# Fitting a nanobody to an acyl carrier protein

The site considered here, on the acyl carrier protein of *Ruminococcus gnavus*, mixes oily side chains with charged ones. The chemical problem is to cover such a surface without stripping water from charges and leaving them unpaired.

Target sequence: MRYRNMEIENEIRKIVCSHVDVVLDPDKIQNNGTFDLLGINSINFIRIIIELEEKYSCEFDIDMLSFDAYPNFGEFVKYVKSIVPEN

Starting nanobody (VHH) sequence: QVQLQESGGGLVQAGGSLRLSCAASGTISSFKTLGWYRQAPGKERELVAGIFRKRLLVYADSVKSRFTISRDNAKNTVYLQMNSLKPEDTAVYYCAAGESLRPFFDYWGQGTQVTVSS

This is the structural model for those sequences.
């Protein structure tokens, strides 16, 4: 369980970095960092969500498709972990 | 194969308005994504407005609050209302639709020219 949660967080970091226009080190994304400081916009955020949904066979709630729904990166990670299937 | 046909483009003065229409040969209520792209001479095609997951409205920052994407499922038509037009909005506008989210868009229209004079 704990190893899977760390693996999910690391994958989220990689996926976020792969969809922003700036070069960004996944390890340097801070949990209290905001998405607009990471170069996230509505378009690349949707791409991040779709990749996560495919990877983990999950579906975001409609209210959670906007990066404005997340105060910071850490809250995004918490949400994703909460919808990833246990199996 | 789904066919998309744009209409409503033309010449308009800065500050003016146009409404683009995109008629689809298939049922648009079944598409997960609908959108409008534009391409100005010498520039890359950019997404202007989209409807994702059938509900989420997304806009490029350069057109936010001025442009509105909408759809009429009964008429199988997607619209782009363009207000407060600027010369920078001059481009060929393309309608797009997608059945899946990878890629976002599977089908494209032929494009309609919008020209905004100063």
């Amino acid at each position: 369980m704990r190893y899977r949660n760390m693996e999910i967080e690391n994958e989220i970091r990689k996926i976020v970095c792969s969809h922003v226009d700036v070069v960004l080190d996944p390890d340097k994304i801070q949990n209290n960092g905001t998405f607009d400081l990471l170069g996230i916009n509505s378009i690349n955020f949707i791409r991040i969500i779709i990749e996560l949904e495919e990877k983990y066979s999950c579906e975001f709630d409609i209210d959670m498709l906007s990066f404005d729904a997340y105060p910071n990166f850490g809250e995004f990670v918490k949400y994703v972990k909460s919808i990833v299937p246990e199996n | 194969q789904v066919q998309l046909q744009e209409s409503g483009g033309g010449l308009v003065q800065a500050g003016g308005s146009l409404r683009l229409s995109c008629a689809a040969s298939g049922t648009i209520s079944s598409f997960k994504t609908l959108g409008w792209y534009r391409q100005a001479p010498g520039k890359e095609r950019e997404l202007v407005a989209g409807i994702f997951r059938k509900r989420l409205l997304v806009y490029a920052d350069s057109v936010k609050s001025r442009f509105t994407i909408s759809r009429d499922n009964a008429k199988n038509t997607v619209y782009l209302q363009m207000n407060s037009l600027k010369p920078e909005d001059t481009a060929v506008y393309y309608c797009a639709a997608g059945e899946s989210l990878r890629p976002f868009f599977d089908y494209w229209g032929q494009g309609t020219q919008v020209t905004v004079s100063s």

All structures and outcomes below are computed predictions, not measurements, and real binding may differ. Numbering runs sequentially along each chain rather than following an antibody scheme. Mutations are always in the binder, and the starting design is the first lead.

## Trial 1

What would you expect from K32→N + L56→A + E99→K, in CDR1, CDR2 and CDR3 respectively? The starting design has no reliable placement, so its contacts are unknown.

Expect weaker binding, likely. The variant also lacks a dependable pose, leaving no contacts to explain the decline. The start remains the current lead.

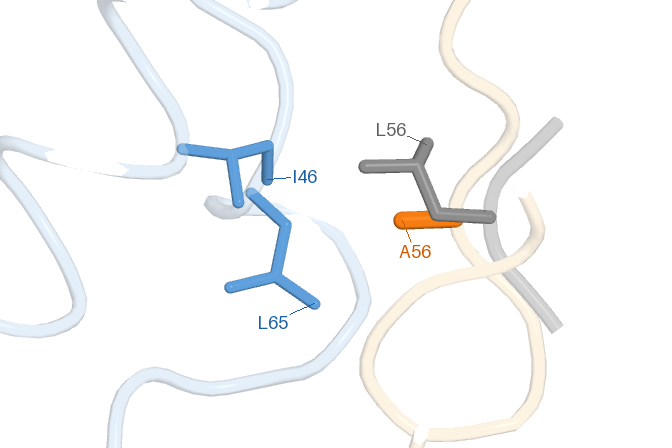
L56→A near target I46 and L65, with the old side chain gray, the new one orange and target residues blue. The close-ups each come from a single predicted structure, whose polar contacts are dashed; only those that persist from model to model count as bonds in the text.

## Trial 2

Should you expect a boost from L56→V alone, again with no known contacts for the leucine?

Yes, a boost is predicted. A defined pose emerges, with binder V56 against target I62 and L65. The shorter, branched side chain may fit this hydrophobic patch better. This variant becomes the current lead.

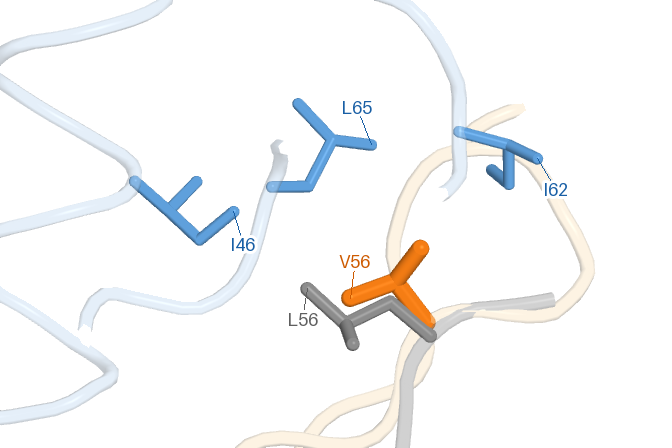
L56→V near target I46, I62 and L65.

## Trial 3

In what direction, if any, would R55→I + L101→R + P103→L move predicted binding? In CDR2, R55 rests on target I62; in CDR3, L101 touches target I50 and P103 has no steady partner.

Sharply upward, by prediction. Binder I55 keeps the I62 contact, R101 forms a salt bridge with target E59, and L103 lies against target I46 and R47. Framework D61 gains a hydrogen bond to target N41, and binder R102 reaches target I50 as F104 leaves target R47 and I50. Better charge pairing and rearranged packing plausibly both help, though no mutation is isolated. All three carry forward.

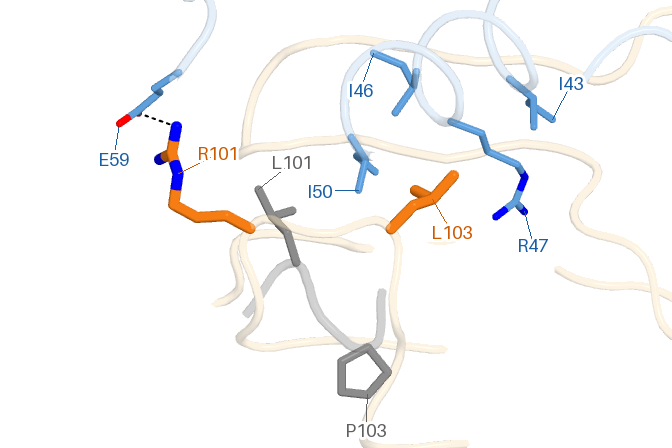
P103→L and L101→R near target I46, R47, I50 and E59, with the old binder superimposed on the new pose.

## Trial 4

Is R53→E + I55→L + V56→W a downgrade from the current lead? In CDR2, R53 pairs with target E53, I55 touches target I62, and V56 touches target I62 and L65.

Yes, a large predicted downgrade. Binder W56 hydrogen-bonds to the target I62 backbone and contacts D63, L65 and S66, but binder L55 only grazes I62. The new glutamate sits near target E59, where repulsion may outweigh the added contacts.

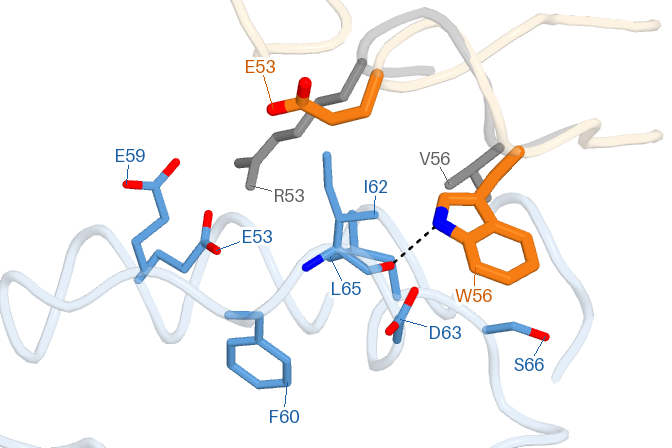
V56→W and R53→E near target E53, E59, I62 and L65.

## Trial 5

Would the F52→L + R53→K + L57→G variant be predicted to bind more weakly than the current lead, or more strongly? In CDR2, F52 covers target I46, I50 and L65, R53 pairs with target E53, and L57 brushes target S42.

Much more weakly, the prediction says. No reliable pose remains. Losing the aromatic ring or loosening the loop with glycine could be responsible, but the three effects cannot be separated.

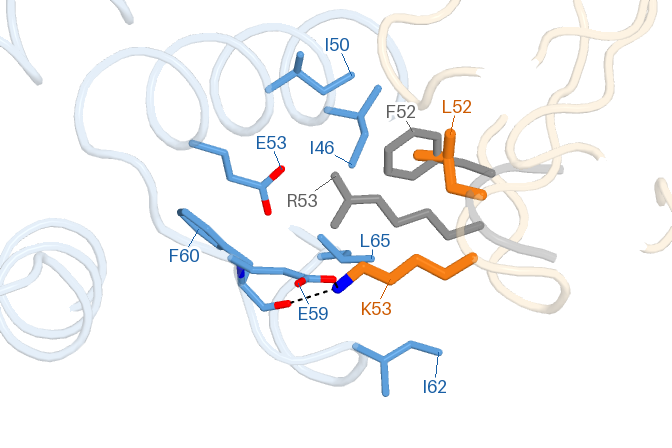
R53→K and F52→L near target I46, I50, E53, E59 and L65.

## Trial 6

True or false: F52→W + Y59→F + L103→F would be expected to favor binding? Binder F52 covers target I46, I50 and L65, Y59 in CDR2 makes a backbone hydrogen bond to target S42, and L103 touches target I46 and R47.

False; it is predicted to strongly disfavor binding. The placement becomes uncertain. Larger rings might crowd the interface, though no single mutation can be blamed.

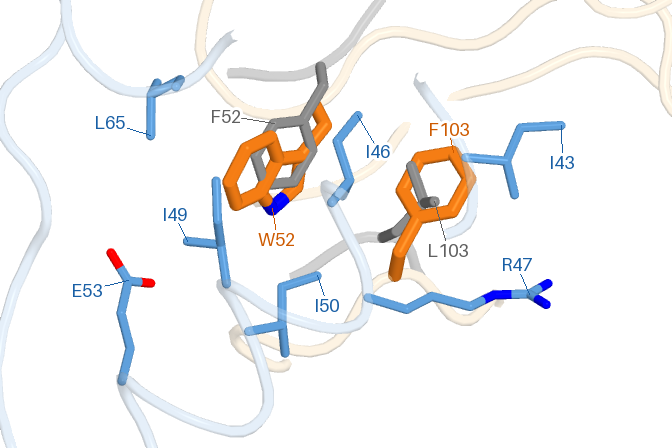
F52→W and L103→F near target I46, R47, I50 and L65.

## Trial 7

What would you expect from Y59→V, given that the tyrosine bonds to target S42 through its backbone?

Expect far weaker binding, probably. The binder no longer settles into a clear pose. Valine has the same backbone groups, so the tyrosine side chain may help hold this segment in shape.

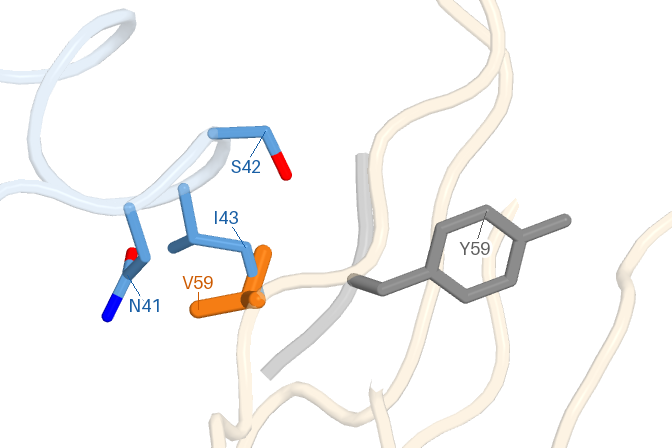
Y59→V near target N41, S42 and I43, with the variant superimposed on the earlier pose.

## Trial 8

Should you expect V58→I + R102→E + L103→F to boost binding? In CDR2, V58 touches target S42 and I43. In CDR3, R102 touches target I50 and pairs with E54, while L103 meets target I46 and R47.

No, expect little change. Binder I58 adds target I46, E102 loses the salt bridge and only skims target I50, and F103 keeps just target I46. Gains and losses may cancel. The current lead stays.

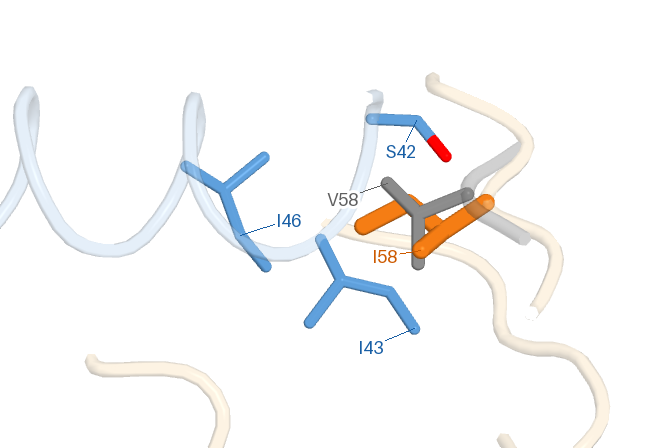
V58→I near target S42, I43 and I46.

## Trial 9

In what direction, if any, would K32→N move modelled binding? This CDR1 lysine has no lasting contact with the target.

Upward, according to the prediction. N32 has no steady partner either, but binder R53 gains a salt bridge to target E59. The effect seems indirect, perhaps through loop shape or local charge. Tested without its companions from trial 1, N32 now joins the current lead.

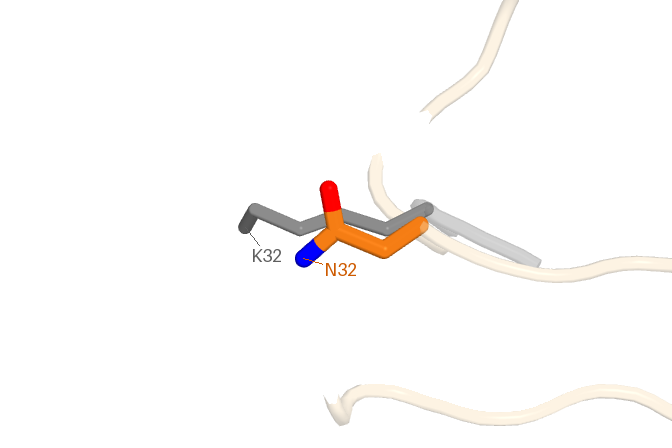
K32→N, with no target residue close enough to draw.

## Trial 10

Should V56→L count as a downgrade? In the current lead, the valine rests on target L65.

Yes, a steep one is predicted. Leucine still touches L65, and binder R53 adds packing against target E59 and L65, so lost contacts do not explain it. Together with trial 2, this suggests that valine's compact shape matters.

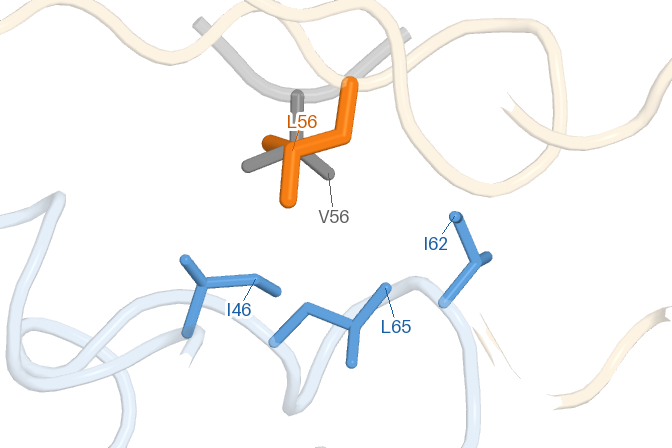
V56→L near target I46, I62 and L65.

## Trial 11

Would F52→Y weaken or strengthen predicted binding? The phenylalanine lies against target I46, I50 and L65.

It is expected to weaken it greatly. One added hydroxyl leaves the binder without a trustworthy pose, perhaps because these oily neighbors offer it neither room nor a hydrogen-bond partner.

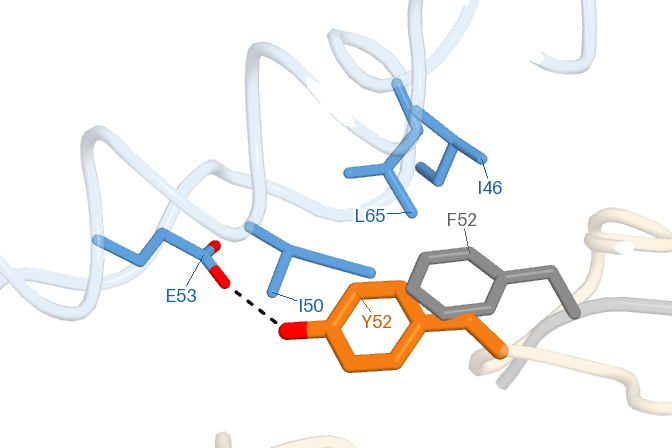
F52→Y near target I46, I50, E53 and L65.

## Trial 12

True or false: Y59→N, at the residue whose backbone bonds to target S42, would be expected to favor binding?

False; predicted binding declines. The hydrogen bond survives, so the contacts leave the loss unexplained. As in trial 7, the tyrosine ring may support the local structure.

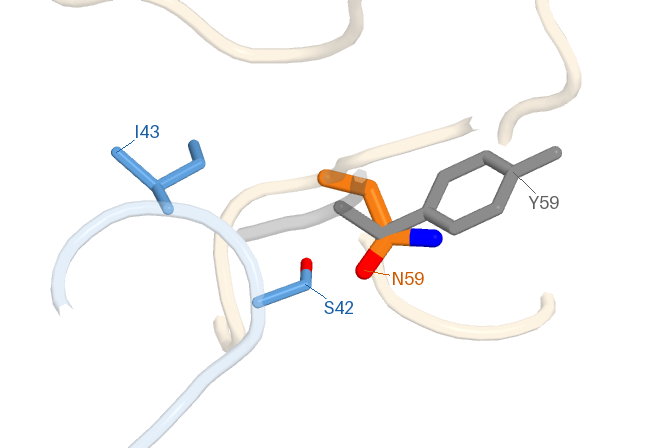
Y59→N near target S42 and I43.

## Trial 13

What would you expect from V56→W + V58→Y + Y59→S? Binder V56 touches target L65, V58 touches target S42 and I43, and Y59 bonds to S42.

Expect much weaker binding. Binder W56 meets target L65 and S66, and Y58 meets target I43 and I46, but S59 hardly reaches target S42. The bulky rings may displace this segment, or losing Y59 may account for much of the drop.

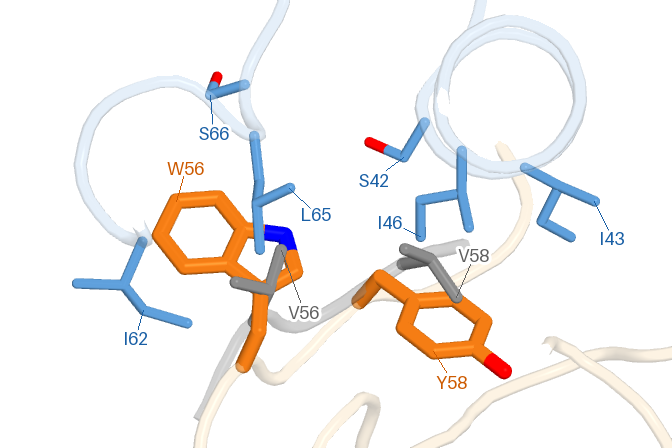
V56→W and V58→Y near target I43, I46, L65 and S66.

## Trial 14

Should you expect a boost from I55→A, where the isoleucine touches target I62?

No, expect essentially no change. Alanine still reaches I62, suggesting that extra bulk adds little here. The current lead keeps I55.

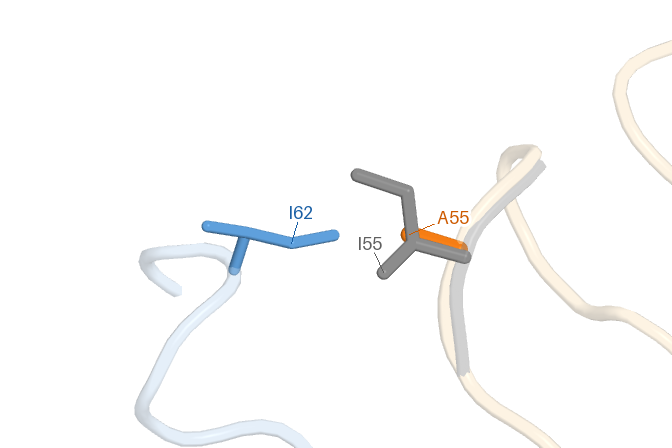
I55→A near target I62.

## Trial 15

Which way, if any, would R53→K move computed binding? The arginine forms salt bridges with target E53 and E59.

Far downward, in the prediction. Lysine keeps target E53 and touches L65 but loses E59, while binder F52 slips off target L65. Arginine's broad guanidinium group probably spans the glutamates in a way that lysine's amine cannot.

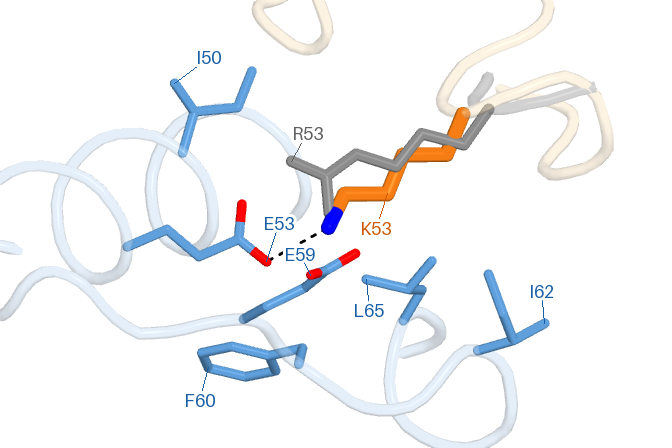
R53→K near target E53, E59 and L65.

## Trial 16

Is L103→V a downgrade from the current lead? The leucine lies against target I46 and R47.

Yes, a major one is predicted. Valine makes no steady contact, and binder F104 moves onto target I46, R47 and I50. Binder F52, R53 and R102 lose their respective contacts with target L65, E59 and I50. Valine may be too short to anchor CDR3.

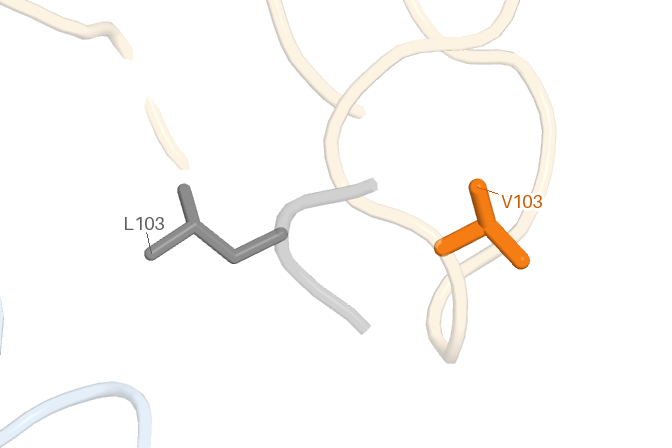
L103→V, with the old binder superimposed on the new pose and no target residue close enough to draw.

## Trial 17

Would L103→R, replacing the same leucine against target I46 and R47, give weaker or stronger predicted binding?

Much weaker binding is expected. Arginine finds no stable partner, and binder F104 takes over target I46 and R47. Binder R53 again loses target E59, and R102 loses target I50. Length alone seems insufficient, and a positive charge may be unwelcome beside target R47.

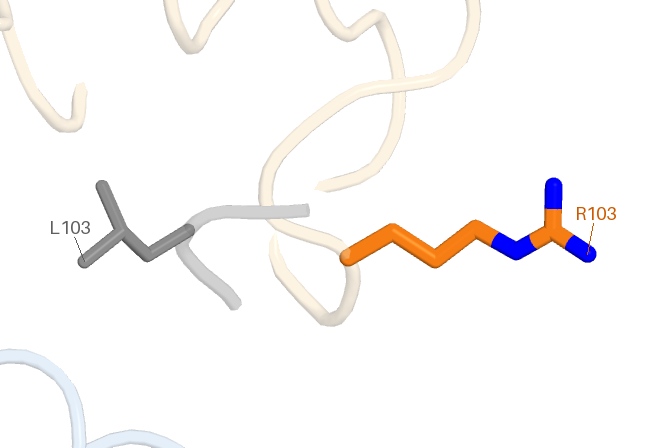
L103→R, with the old binder superimposed on the new pose and no target residue within drawing range.

## What this target wants

The best design is the lead from trial 9, carrying K32→N + R55→I + L56→V + L101→R + P103→L. Its predicted binding is far better than the start's, although confidence in the modelled interface is only moderate.

Final sequence: QVQLQESGGGLVQAGGSLRLSCAASGTISSFNTLGWYRQAPGKERELVAGIFRKIVLVYADSVKSRFTISRDNAKNTVYLQMNSLKPEDTAVYYCAAGESRRLFFDYWGQGTQVTVSS

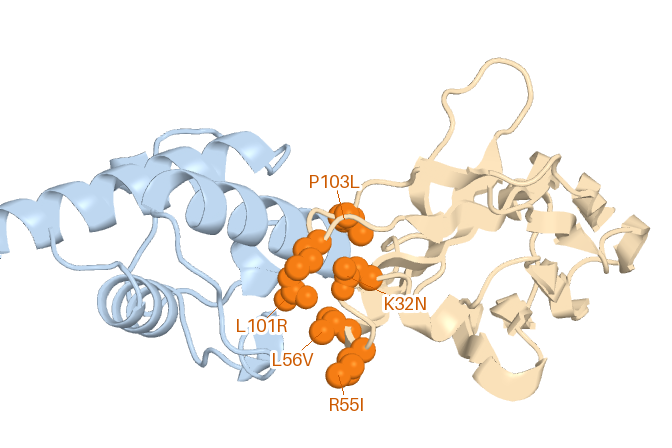
The final complex, with the target pale blue, the binder pale orange and side chains that differ from the start as orange spheres.

The predictions favor closely fitted hydrophobic side chains: phenylalanine at binder position 52 over target I46, I50 and L65, valine at 56 against target L65, and leucine at 103 against target I46 and R47. Binder V58 and framework L47 cover target I43. Position 55 accepts isoleucine or alanine, and phenylalanine at 103 is tolerated in one combination.

Around this core, they favor arginine at binder position 53, bridging target E53 and E59. Binder R101 and R102 pair with target E59 and E54, though neither is tested alone. Binder Y59 and D61 hydrogen-bond to target S42 and N41, and binder N32 appears to help indirectly.

They argue against adding a hydroxyl at binder position 52, using even lysine at 53, enlarging 56, replacing the tyrosine at 59, or putting valine or arginine at 103.